# A Small Four-Stranded Binder on Ribosomal Protein S6

The target is 30S ribosomal protein S6 from Anthocerotibacteraceae, a component of the small ribosomal subunit. Structures and binding verdicts alike are computed, the verdicts coming from a predicted interface score; nothing here is measured, and whether any design really binds is unknown.

Target, S6: MNLQVLMRRYEAMYILRPTLTEEELEQSVNLFEQTLRSQGVEDLATERRGKRRLAYEIQKNKEGIYIQMTYSATGPINAELERMLRLNESVLRHSIFREGDE

Starting binder, 91 residues: MSLEELAKLAREKIREEANKVPKDLKSVEKAVEKALNEFRKDYPQFGEPQLIILPRTDSVFAILPSKEGVNDFLVYIKSDGSVSIALPIIQ

Modelled complex:
């Protein structure tokens, strides 16, 4: 069991519309990063996993741009990020995960 | 069956296949892909896995998507065979 009881490691995976320009993509990612930073998360890292074929079509898109963000936070912060991801028209799909332990 | 129980079964299948292959990341990636494809034959609520080799952390990252779109598994396996599966925190 992890002895660090105040902060947990989280992962947000979201898929953006494949038609976004690089500028629109950067703006969207920056918005979500700024949201997390304003809430005091630690060790925020963002990985762009690239445009990938979706396992199934979402809103008539067969591809999407996968973004992965990892961060350390207390649990309540995730509700605001989830809300922002849900409401953003560029986000086709999103999920927030707690890092798994063996 | 709960998500936790499904994750346990998936983890066991992944370990079984990964133990049969060399410890390089390409071999491990193929083992994970095979394991997840076999797993989803029994659990058709899951779609085709998407795998990414992460050389910097000596690991393979896999997404096992749920066809309903909310219960994806995120899978990490290191070349040493350790497996972790992250589950969504909002159902």
């Amino acid at each position: 069991m992890n002895l660090q009881v105040l902060m947990r490691r989280y992962e947000a995976m979201y898929i953006l519309r494949p038609t976004l320009t690089e500028e629109e993509l950067e703006q969207s990612v920056n918005l979500f990063e700024q949201t997390l930073r304003s809430q005091g998360v630690e060790d925020l890292a963002t990985e762009r996993r690239g445009k990938r074929r979706l396992a199934y079509e979402i809103q008539k898109n067969k591809e999407g741009i996968y973004i992965q963000m990892t961060y350390s936070a207390t649990g309540p912060i995730n509700a605001e990020l989830e809300r922002m991801l849900r409401l953003n028209e560029s986000v086709l799909r999103h999920s927030i995960f707690r890092e798994g332990d063996e | 069956m709960s998500l936790e129980e499904l994750a346990k079964l998936a983890r066991e299948k992944i370990r079984e296949e990964a133990n049969k292959v060399p410890k390089d990341l390409k071999s491990v990636e193929k083992a994970v892909e095979k394991a997840l494809n076999e797993f989803r034959k029994d659990y058709p609520q899951f779609g085709e896995p998407q795998l990414i080799i992460l050389p910097r952390t000596d690991s393979v990252f896999a997404i096992l998507p749920s066809k309903e779109g909310v219960n994806d598994f995120l899978v990490y396996i290191k070349s040493d065979g350790s497996v972790s599966i992250a589950l969504p925190i909002i159902q």

The starting binder lays its strands and its C-terminal loop against a mixed surface of S6. In strand 1, the side chain of Gln50 hydrogen-bonds to the backbone of target Arg53, and Ile52 lies against target Arg49 and Arg52. In strand 2, Phe61 and Ile63 cover target Met13. In strand 3, Asp72 forms a salt bridge with target Arg93, while Leu74 rests on target Glu11 and Phe97. The C-terminal loop adds Ile89, which packs on target Tyr10, Ile96, Phe97 and Arg98. This design is the first incumbent, the one each mutant must beat.

## 1. p.Ile52Arg, p.Phe61His and p.Val83Ala

In the incumbent, Ile52 packs on target Arg49 and Arg52, and Phe61 on target Met13 and Gln68. Val83, in strand 4, makes only slight contact with target Glu102. The mutant carrying all three changes scores below the incumbent, which stays. The model gives no reliable placement, so new contacts cannot be read. A likely problem is Arg52, which brings positive charge towards two target arginines, but the trial does not separate the three changes.

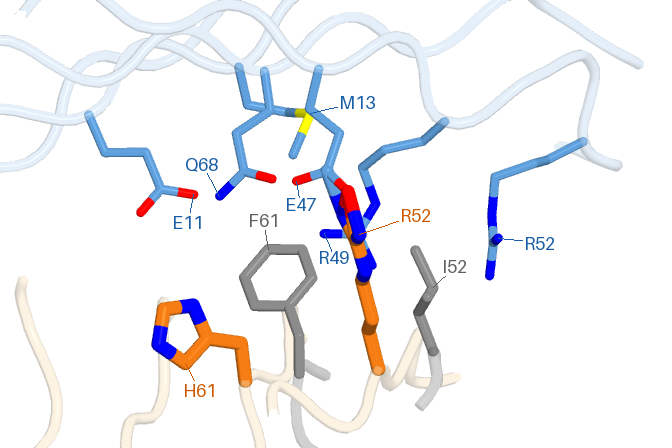
Close-up of p.Phe61His and p.Ile52Arg, with the old side chains gray, the new ones orange and target residues, including Met13, Arg49, Arg52 and Gln68, blue. These views use one predicted model apiece and draw its polar contacts as dashes; the text counts only contacts that most of the models share.

## 2. p.Gln50Met, p.Phe61Tyr and p.Ile90Glu

Gln50 bonds to the backbone of target Arg53, Phe61 covers target Met13 and Gln68, and Ile90, in the C-terminal loop, packs on target Glu82. With all three replaced, the mutant scores level with the incumbent, which is retained. The pose shifts. Met50 now packs on target Leu54 and Tyr66; Tyr61 packs on target Met13, Tyr66 and Phe97 and hydrogen-bonds to Ser95; Glu90 makes slight contact with Arg86. Ile52, Ile63 and Asp72 each lose a packing contact. Gains and losses probably offset each other.

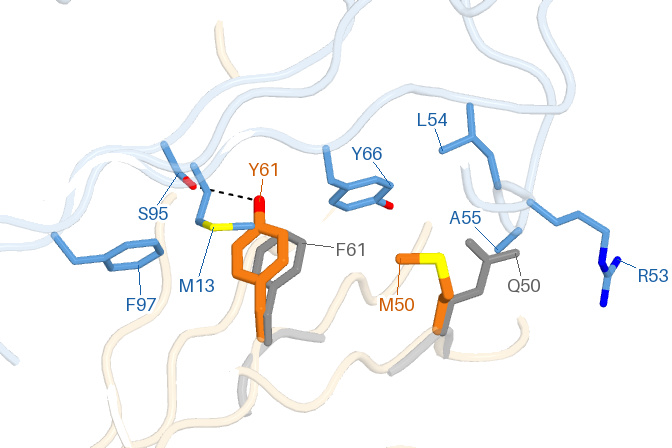
Close-up of p.Phe61Tyr and p.Gln50Met, the old binder laid onto the new pose, with target Met13, Leu54, Tyr66, Ser95 and Phe97 among the residues drawn.

## 3. p.Gln50Tyr

This single change again replaces strand 1's Gln50 and its hydrogen bond to the backbone of target Arg53. The mutant is predicted to bind more weakly, and the incumbent remains. No trustworthy pose emerges for Tyr50. Its bulky ring is a likely obstacle, since the slimmer Met50 was tolerated, though in other company.

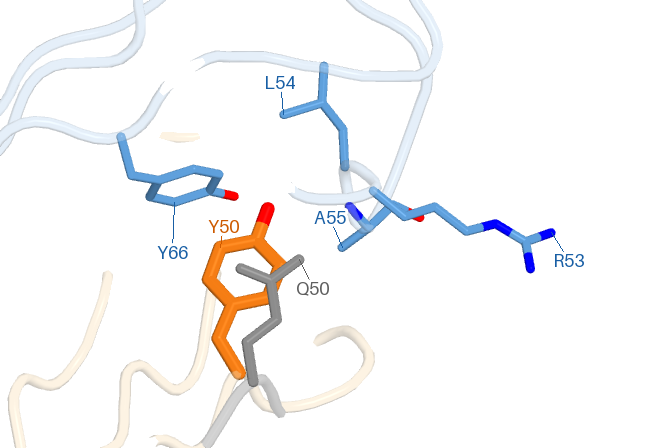
Close-up of p.Gln50Tyr, the variant laid onto the earlier design's pose, with target Arg53, Leu54, Ala55 and Tyr66.

## 4. p.Leu51Tyr

Leu51 is the next residue along strand 1, and it makes only marginal contact with target Arg52. Exchanged for tyrosine, it gives a mutant that scores below the incumbent, so leucine is kept. The placement of the mutant is uncertain. Because Leu51 contributes so little at the interface, the contacts do not explain the loss.

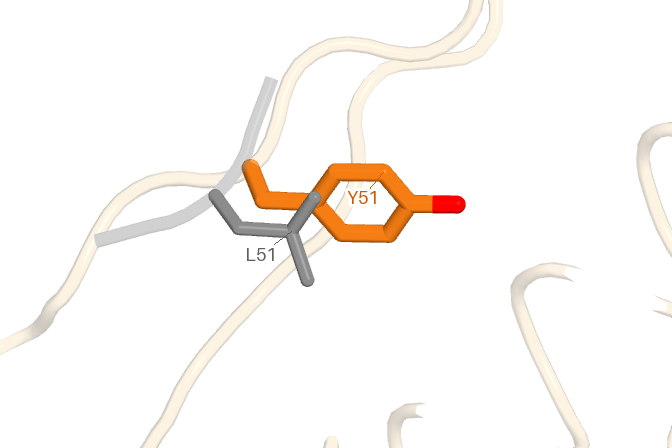
Close-up of p.Leu51Tyr, where no target residue is close enough to be drawn.

## 5. p.Asp72Asn and p.Ser82Asp

Asp72, in strand 3, forms a salt bridge with target Arg93 and packs on Phe97. Ser82, in strand 4, has no steady target contact. The double mutant is predicted to bind more weakly than the incumbent, and neither change is kept. Its pose is unreliable. Neutral Asn72 cannot form a salt bridge with Arg93, which is a likely cost, though Asp82 may also contribute.

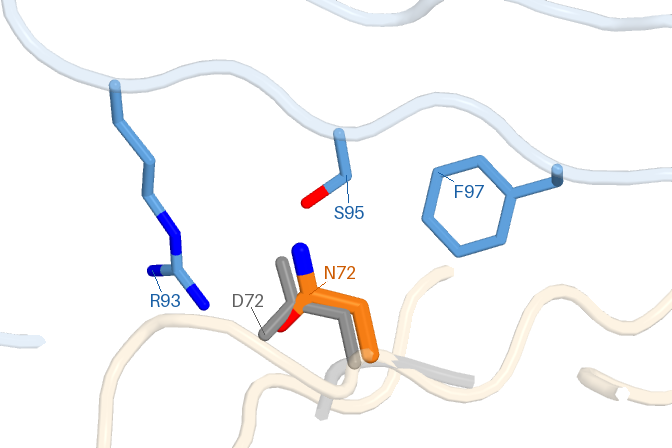
Close-up of p.Asp72Asn, the variant laid onto the earlier design's pose, with target Arg93, Ser95 and Phe97.

## 6. p.Glu48Asp

Glu48 sits in the loop before strand 1 and brushes target Ala55. The change keeps the negative charge and shortens the side chain. Even so, the mutant scores below the incumbent, which is unchanged. The model settles on no dependable pose, and such a slight original contact leaves the result unexplained.

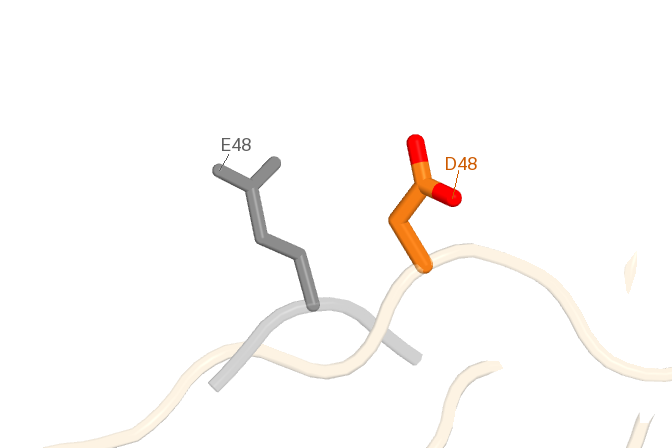
Close-up of p.Glu48Asp, where no target residue is close enough to be drawn.

## 7. p.Gln50Leu, p.Ile52Leu, p.Val70Pro and p.Val83Ser

Gln50 and Ile52 make their usual strand 1 contacts, with the backbone of target Arg53 and with target Arg49 and Arg52. Val70, in strand 3, and Val83, in strand 4, lightly touch target Ser95 and Glu102. The fourfold mutant scores below the incumbent, and none of its changes goes forward. No contacts can be read with confidence. Proline, which lacks the backbone hydrogen that strands use for pairing, is a plausible culprit, but four changes are entangled.

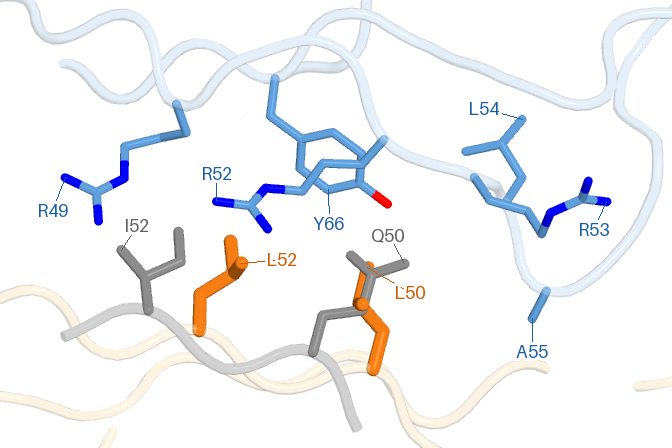
Close-up of p.Gln50Leu and p.Ile52Leu, with target Arg49, Arg52, Arg53, Leu54, Ala55 and Tyr66.

## 8. p.Ala86Ser

Ala86, in strand 4, packs on target Phe97. Changing it to serine adds a single hydroxyl group. The mutant scores above the incumbent and replaces it, carrying Ser86 forward. Ser86 hydrogen-bonds to target Glu11 and to the backbone of Gly100, and packs on Glu99. The likely benefit is a small polar group where the target offers polar partners.

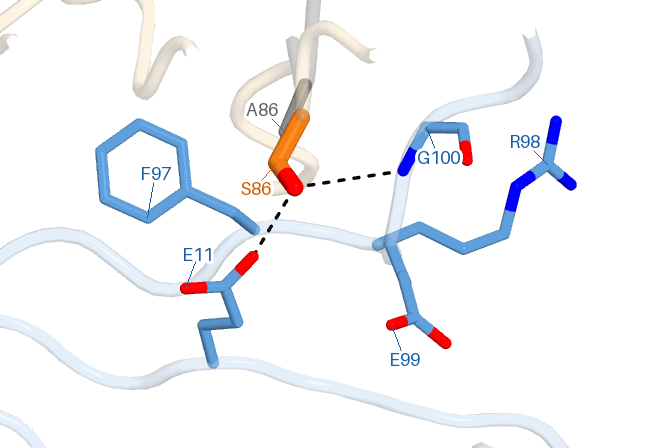
Close-up of p.Ala86Ser, with target Glu11, Phe97, Arg98, Glu99 and Gly100.

## 9. p.Arg15Tyr, p.Leu87Glu and p.Ile89Glu

Arg15, in helix 1, forms a salt bridge with target Glu102. Leu87 shares a backbone-to-backbone hydrogen bond with target Arg98. Ile89 packs on target Tyr10, Asn78, Ile96 and Arg98, and its backbone bonds to that of Ile96. The triple mutant is predicted to bind more tightly and becomes the incumbent with all three changes. Tyr15 finds no steady partner and Glu87 only grazes Phe97, but Glu89 keeps the backbone bond and gains a salt bridge with Arg98. The pose also shifts, bringing Leu54 onto target Met13 and Gln68. Opposite charges at Glu89 and Arg98 probably help, though the trial isolates no change.

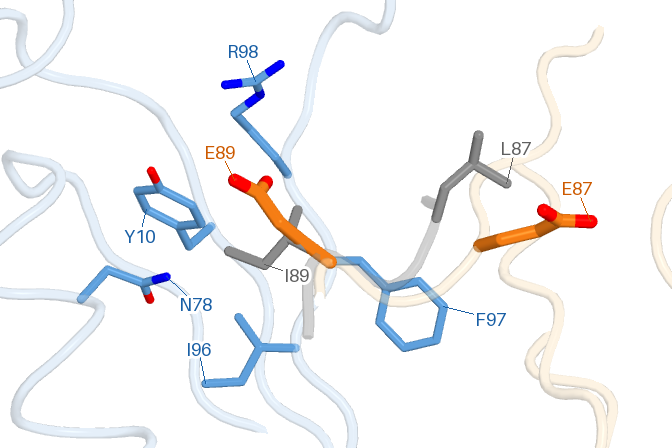
Close-up of p.Ile89Glu and p.Leu87Glu, with target Tyr10, Asn78, Ile96, Phe97 and Arg98.

## 10. p.Gln50Asn, p.Arg56Tyr, p.Leu74Arg and p.Glu89Lys

Gln50 now bonds to the backbones of target Arg53 and Ala55 and to Tyr66. Arg56, in the loop after strand 1, forms a salt bridge with target Glu47 and a hydrogen bond with Thr70. Leu74 covers target Glu11 and Phe97, and Glu89 pairs with Arg98. With all four replaced, the mutant scores far below the incumbent, which stands. The pose is unreliable. Lys89 would probably repel Arg98, but the blame cannot be divided.

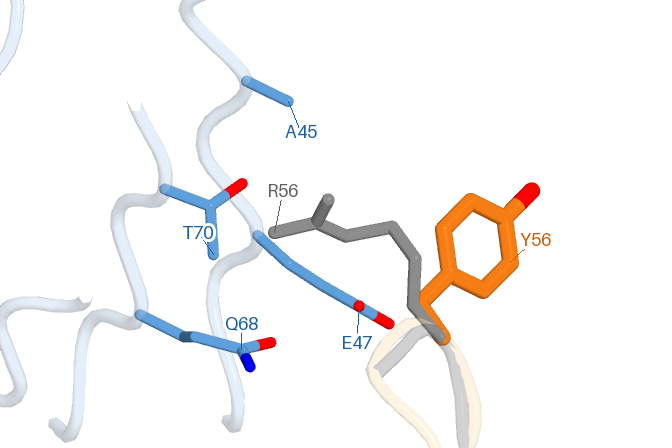
Close-up of p.Arg56Tyr, the variant laid onto the earlier design's pose, with target Ala45, Glu47, Gln68 and Thr70.

## 11. p.Ile52Leu

Ile52 now packs on target Arg52 and Tyr66. Leucine has the same atoms, branched differently. Alone, the change yields a mutant predicted to bind far more weakly, so isoleucine stays. No firm pose is available, and the contacts do not explain so large a drop from so modest a change.

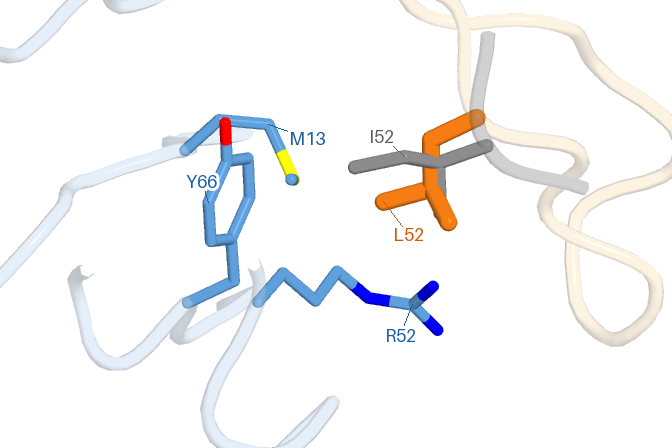
Close-up of p.Ile52Leu, with target Met13, Arg52 and Tyr66.

## 12. p.Glu87Leu and p.Glu89Ile

These changes restore two original residues of the C-terminal loop. Glu87 only skims target Phe97, whereas Glu89 packs on and forms a salt bridge with Arg98. The double mutant scores far below the incumbent and is set aside. Leu87 regains its backbone bond with Arg98, and Ile89 again packs on Tyr10, Asn78, Ile96 and Arg98. But the pose shifts, and Leu54 loses target Met13 and Gln68. That loss, with the missing salt bridge, may account for the result.

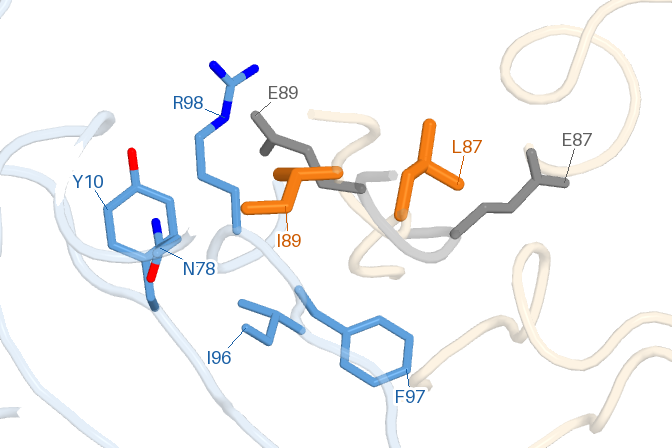
Close-up of p.Glu89Ile and p.Glu87Leu, with target Tyr10, Asn78, Ile96, Phe97 and Arg98.

## 13. p.Ile63Thr and p.Glu89Ile

Ile63, in strand 2, packs on target Ala55 and Tyr66; Glu89 still pairs with Arg98. This time Glu87 stays. The mutant scores far above the incumbent and succeeds it, carrying Thr63 and Ile89. Thr63 keeps Ala55 and hydrogen-bonds to target Arg93, while Ile89 packs on Tyr10, Ile96, Phe97 and Arg98. The new polar contact with Arg93 probably helps, but the two changes are not separated.

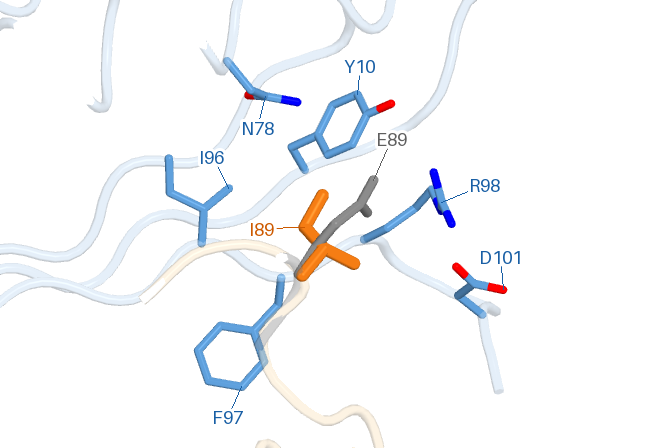
Close-up of p.Glu89Ile, with target Tyr10, Asn78, Ile96, Phe97, Arg98 and Asp101.

## 14. p.Leu54Ile, p.Arg56Leu, p.Ser86Glu and p.Glu87Asp

Leu54, in strand 1, packs on target Met13, Arg49 and Gln68. Arg56 holds Glu47 and Thr70. Ser86 packs on Phe97 and bonds to the backbone of Arg98, and Glu87 touches Phe97 lightly. The fourfold mutant is predicted to bind far more weakly, leaving the incumbent in place. All four new residues make only slight contacts, although Thr57 gains a hydrogen bond to target Glu11. Leu56 cannot form a salt bridge with Glu47, one likely cost among several.

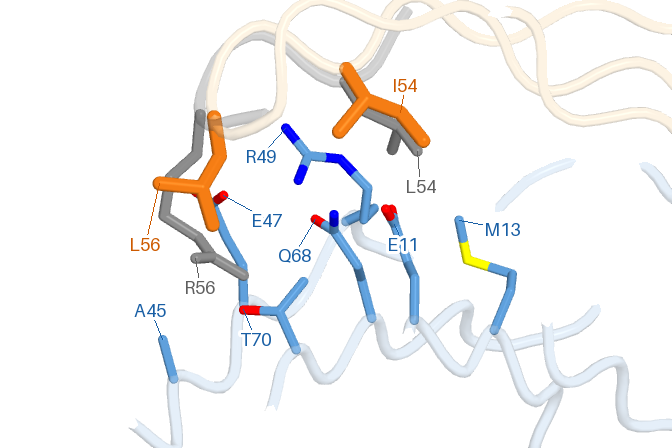
Close-up of p.Arg56Leu and p.Leu54Ile, with target Glu11, Met13, Glu47, Arg49, Gln68 and Thr70 among the residues drawn.

## 15. p.Leu74Gln and p.Ser86Gln

Leu74 rests on target Glu11 and Phe97; Ser86 also packs on Phe97 and bonds to the backbone of Arg98. Two glutamines give a mutant that scores far below the incumbent, and both are dropped. Its pose is not dependable. Glutamine is a poorer match than leucine for the greasy ring of Phe97, a likely factor, though the larger residue at 86 may matter too.

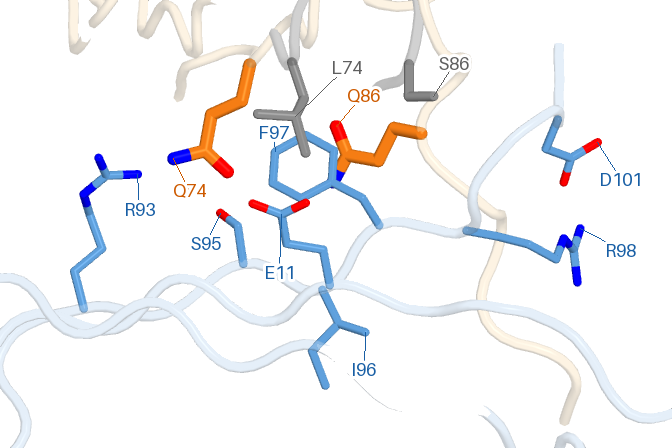
Close-up of p.Ser86Gln and p.Leu74Gln, the variant laid onto the earlier design's pose, with target Glu11, Arg93, Phe97, Arg98 and Asp101 among the residues drawn.

## 16. p.Thr57Tyr and p.Thr63Val

Thr57, in the loop after strand 1, hydrogen-bonds to target Gln68. Thr63 packs on Ala55 and hydrogen-bonds to Arg93. The double mutant is predicted to bind far more weakly, so both threonines remain. Tyr57 packs on Gln68 and Thr70 and bonds to Thr70, but Val63 only brushes Ala55 and Arg93. Leu54 loses Met13, and Arg56 loses its bond to Thr70. Valine's side chain cannot hydrogen-bond to Arg93, which probably contributes.

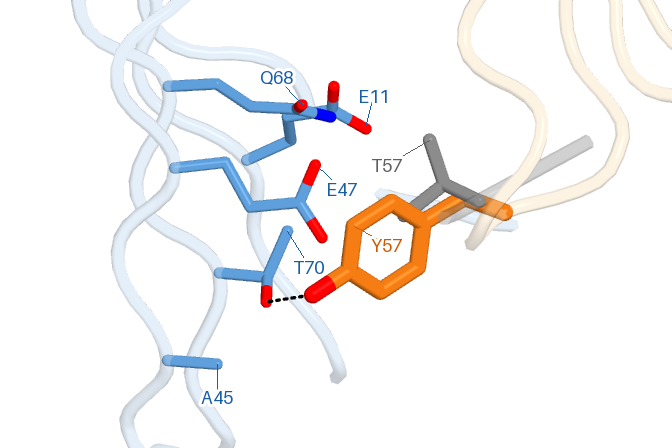
Close-up of p.Thr57Tyr, with target Glu11, Ala45, Glu47, Gln68 and Thr70.

## 17. p.Tyr15Arg, p.Ile52Leu, p.Ser84Asn and p.Glu87Leu

Tyr15 and Ser84, in helix 1 and strand 4, have no steady target contact. Ile52 packs on target Arg52 and Tyr66, and Glu87 grazes Phe97. The fourfold mutant scores above the incumbent and takes its place with all four changes. Arg15 forms a salt bridge with Glu102, Leu52 packs on Arg49, Arg52 and Tyr66, and Asn84 bonds to Glu102 and to the backbone of Gly100. Leu87 still only grazes Phe97. New polar and charged contacts with Glu102 probably help, but no change can be credited alone.

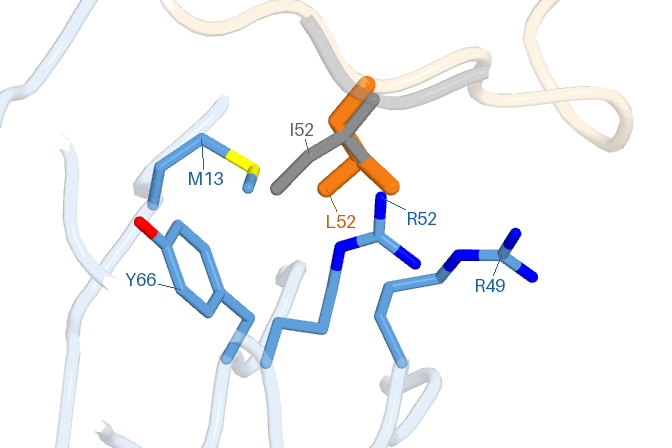
Close-up of p.Ile52Leu, with target Met13, Arg49, Arg52 and Tyr66.

## 18. p.Leu54Tyr and p.Phe61Glu

Leu54 packs on target Met13, Arg49 and Gln68, and Phe61 on Met13 and Phe97. The double mutant scores far below the incumbent, and neither change is adopted. No reliable pose results. Glu61 would set a charge against greasy Met13 and Phe97, a likely penalty, though Tyr54 may add its own.

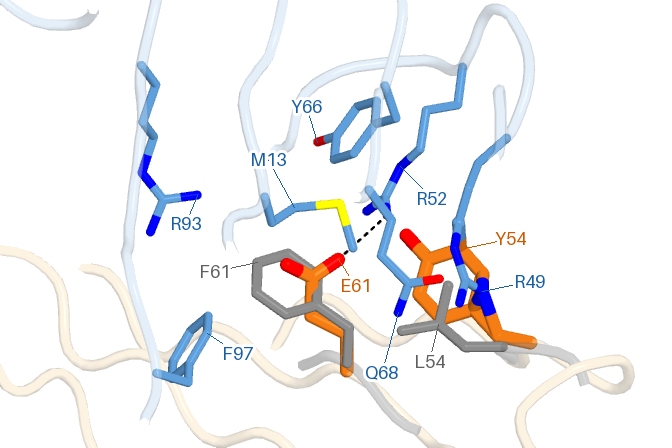
Close-up of p.Leu54Tyr and p.Phe61Glu, with target Met13, Arg49, Tyr66, Gln68, Arg93 and Phe97 among the residues drawn.

## The final design

The best design is the mutant from trial 17. It differs from the starting binder by p.Ile52Leu, p.Ile63Thr, p.Ser84Asn and p.Ala86Ser; positions 15, 87 and 89 are back to their original residues. It is predicted to bind far more tightly than the start.

Final binder: MSLEELAKLAREKIREEANKVPKDLKSVEKAVEKALNEFRKDYPQFGEPQLLILPRTDSVFATLPSKEGVNDFLVYIKSDGSVNISLPIIQ

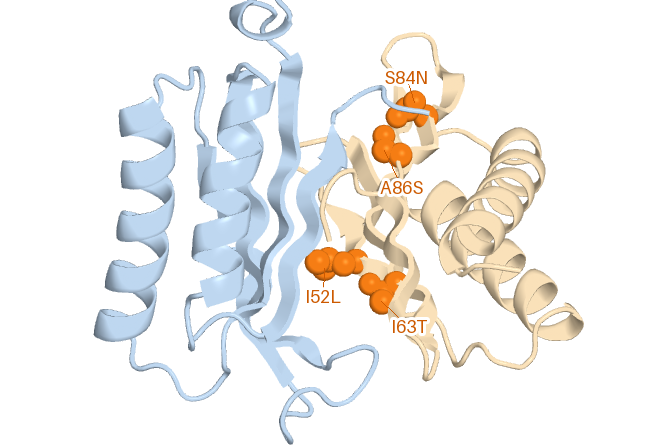
The whole final complex, target pale blue and binder pale orange, with the side chains that differ from the start as orange spheres.

## What S6 wants from a binder

The predictions favor a greasy core ringed by polar and charged contacts. At the core, Leu54, Phe61 and Leu74 cover target Met13 and Phe97. Polar or charged replacements at 61 and 74 accompany losses, always alongside other changes; tyrosine at 61 is the exception, appearing in a mutant that held level. Leu54 is best kept, since both isoleucine and tyrosine appear in much weaker mutants.

Around that core, the target's charges call for partners. The models favor Asp72 facing Arg93, Arg56 facing Glu47, and Arg15 facing Glu102, although Arg15 was once lost within an improved mutant. Threonine suits position 63, between Ala55 and Arg93. Small Ser86 has the clearest support, because its gain over alanine was tested alone; glutamate and glutamine there appear only in much weaker mutants. Asn84 reaches Gly100 and Glu102 but arrived with three other changes.

Gln50 is the safest choice at its position: tyrosine alone is predicted to weaken binding, while methionine was neutral in company. Leu51 and Glu48 also merit keeping, for reasons the contacts do not show.

Two positions depend on their surroundings. Leu52 fails alone yet belongs to the best design, and Ile89 appears in both a much weaker and a much stronger mutant. Such residues are best judged again whenever their neighbors change. Above all, the predictions advise against placing positive charge beside the target's arginines, or polar groups against Met13 and Phe97 without a partner for them.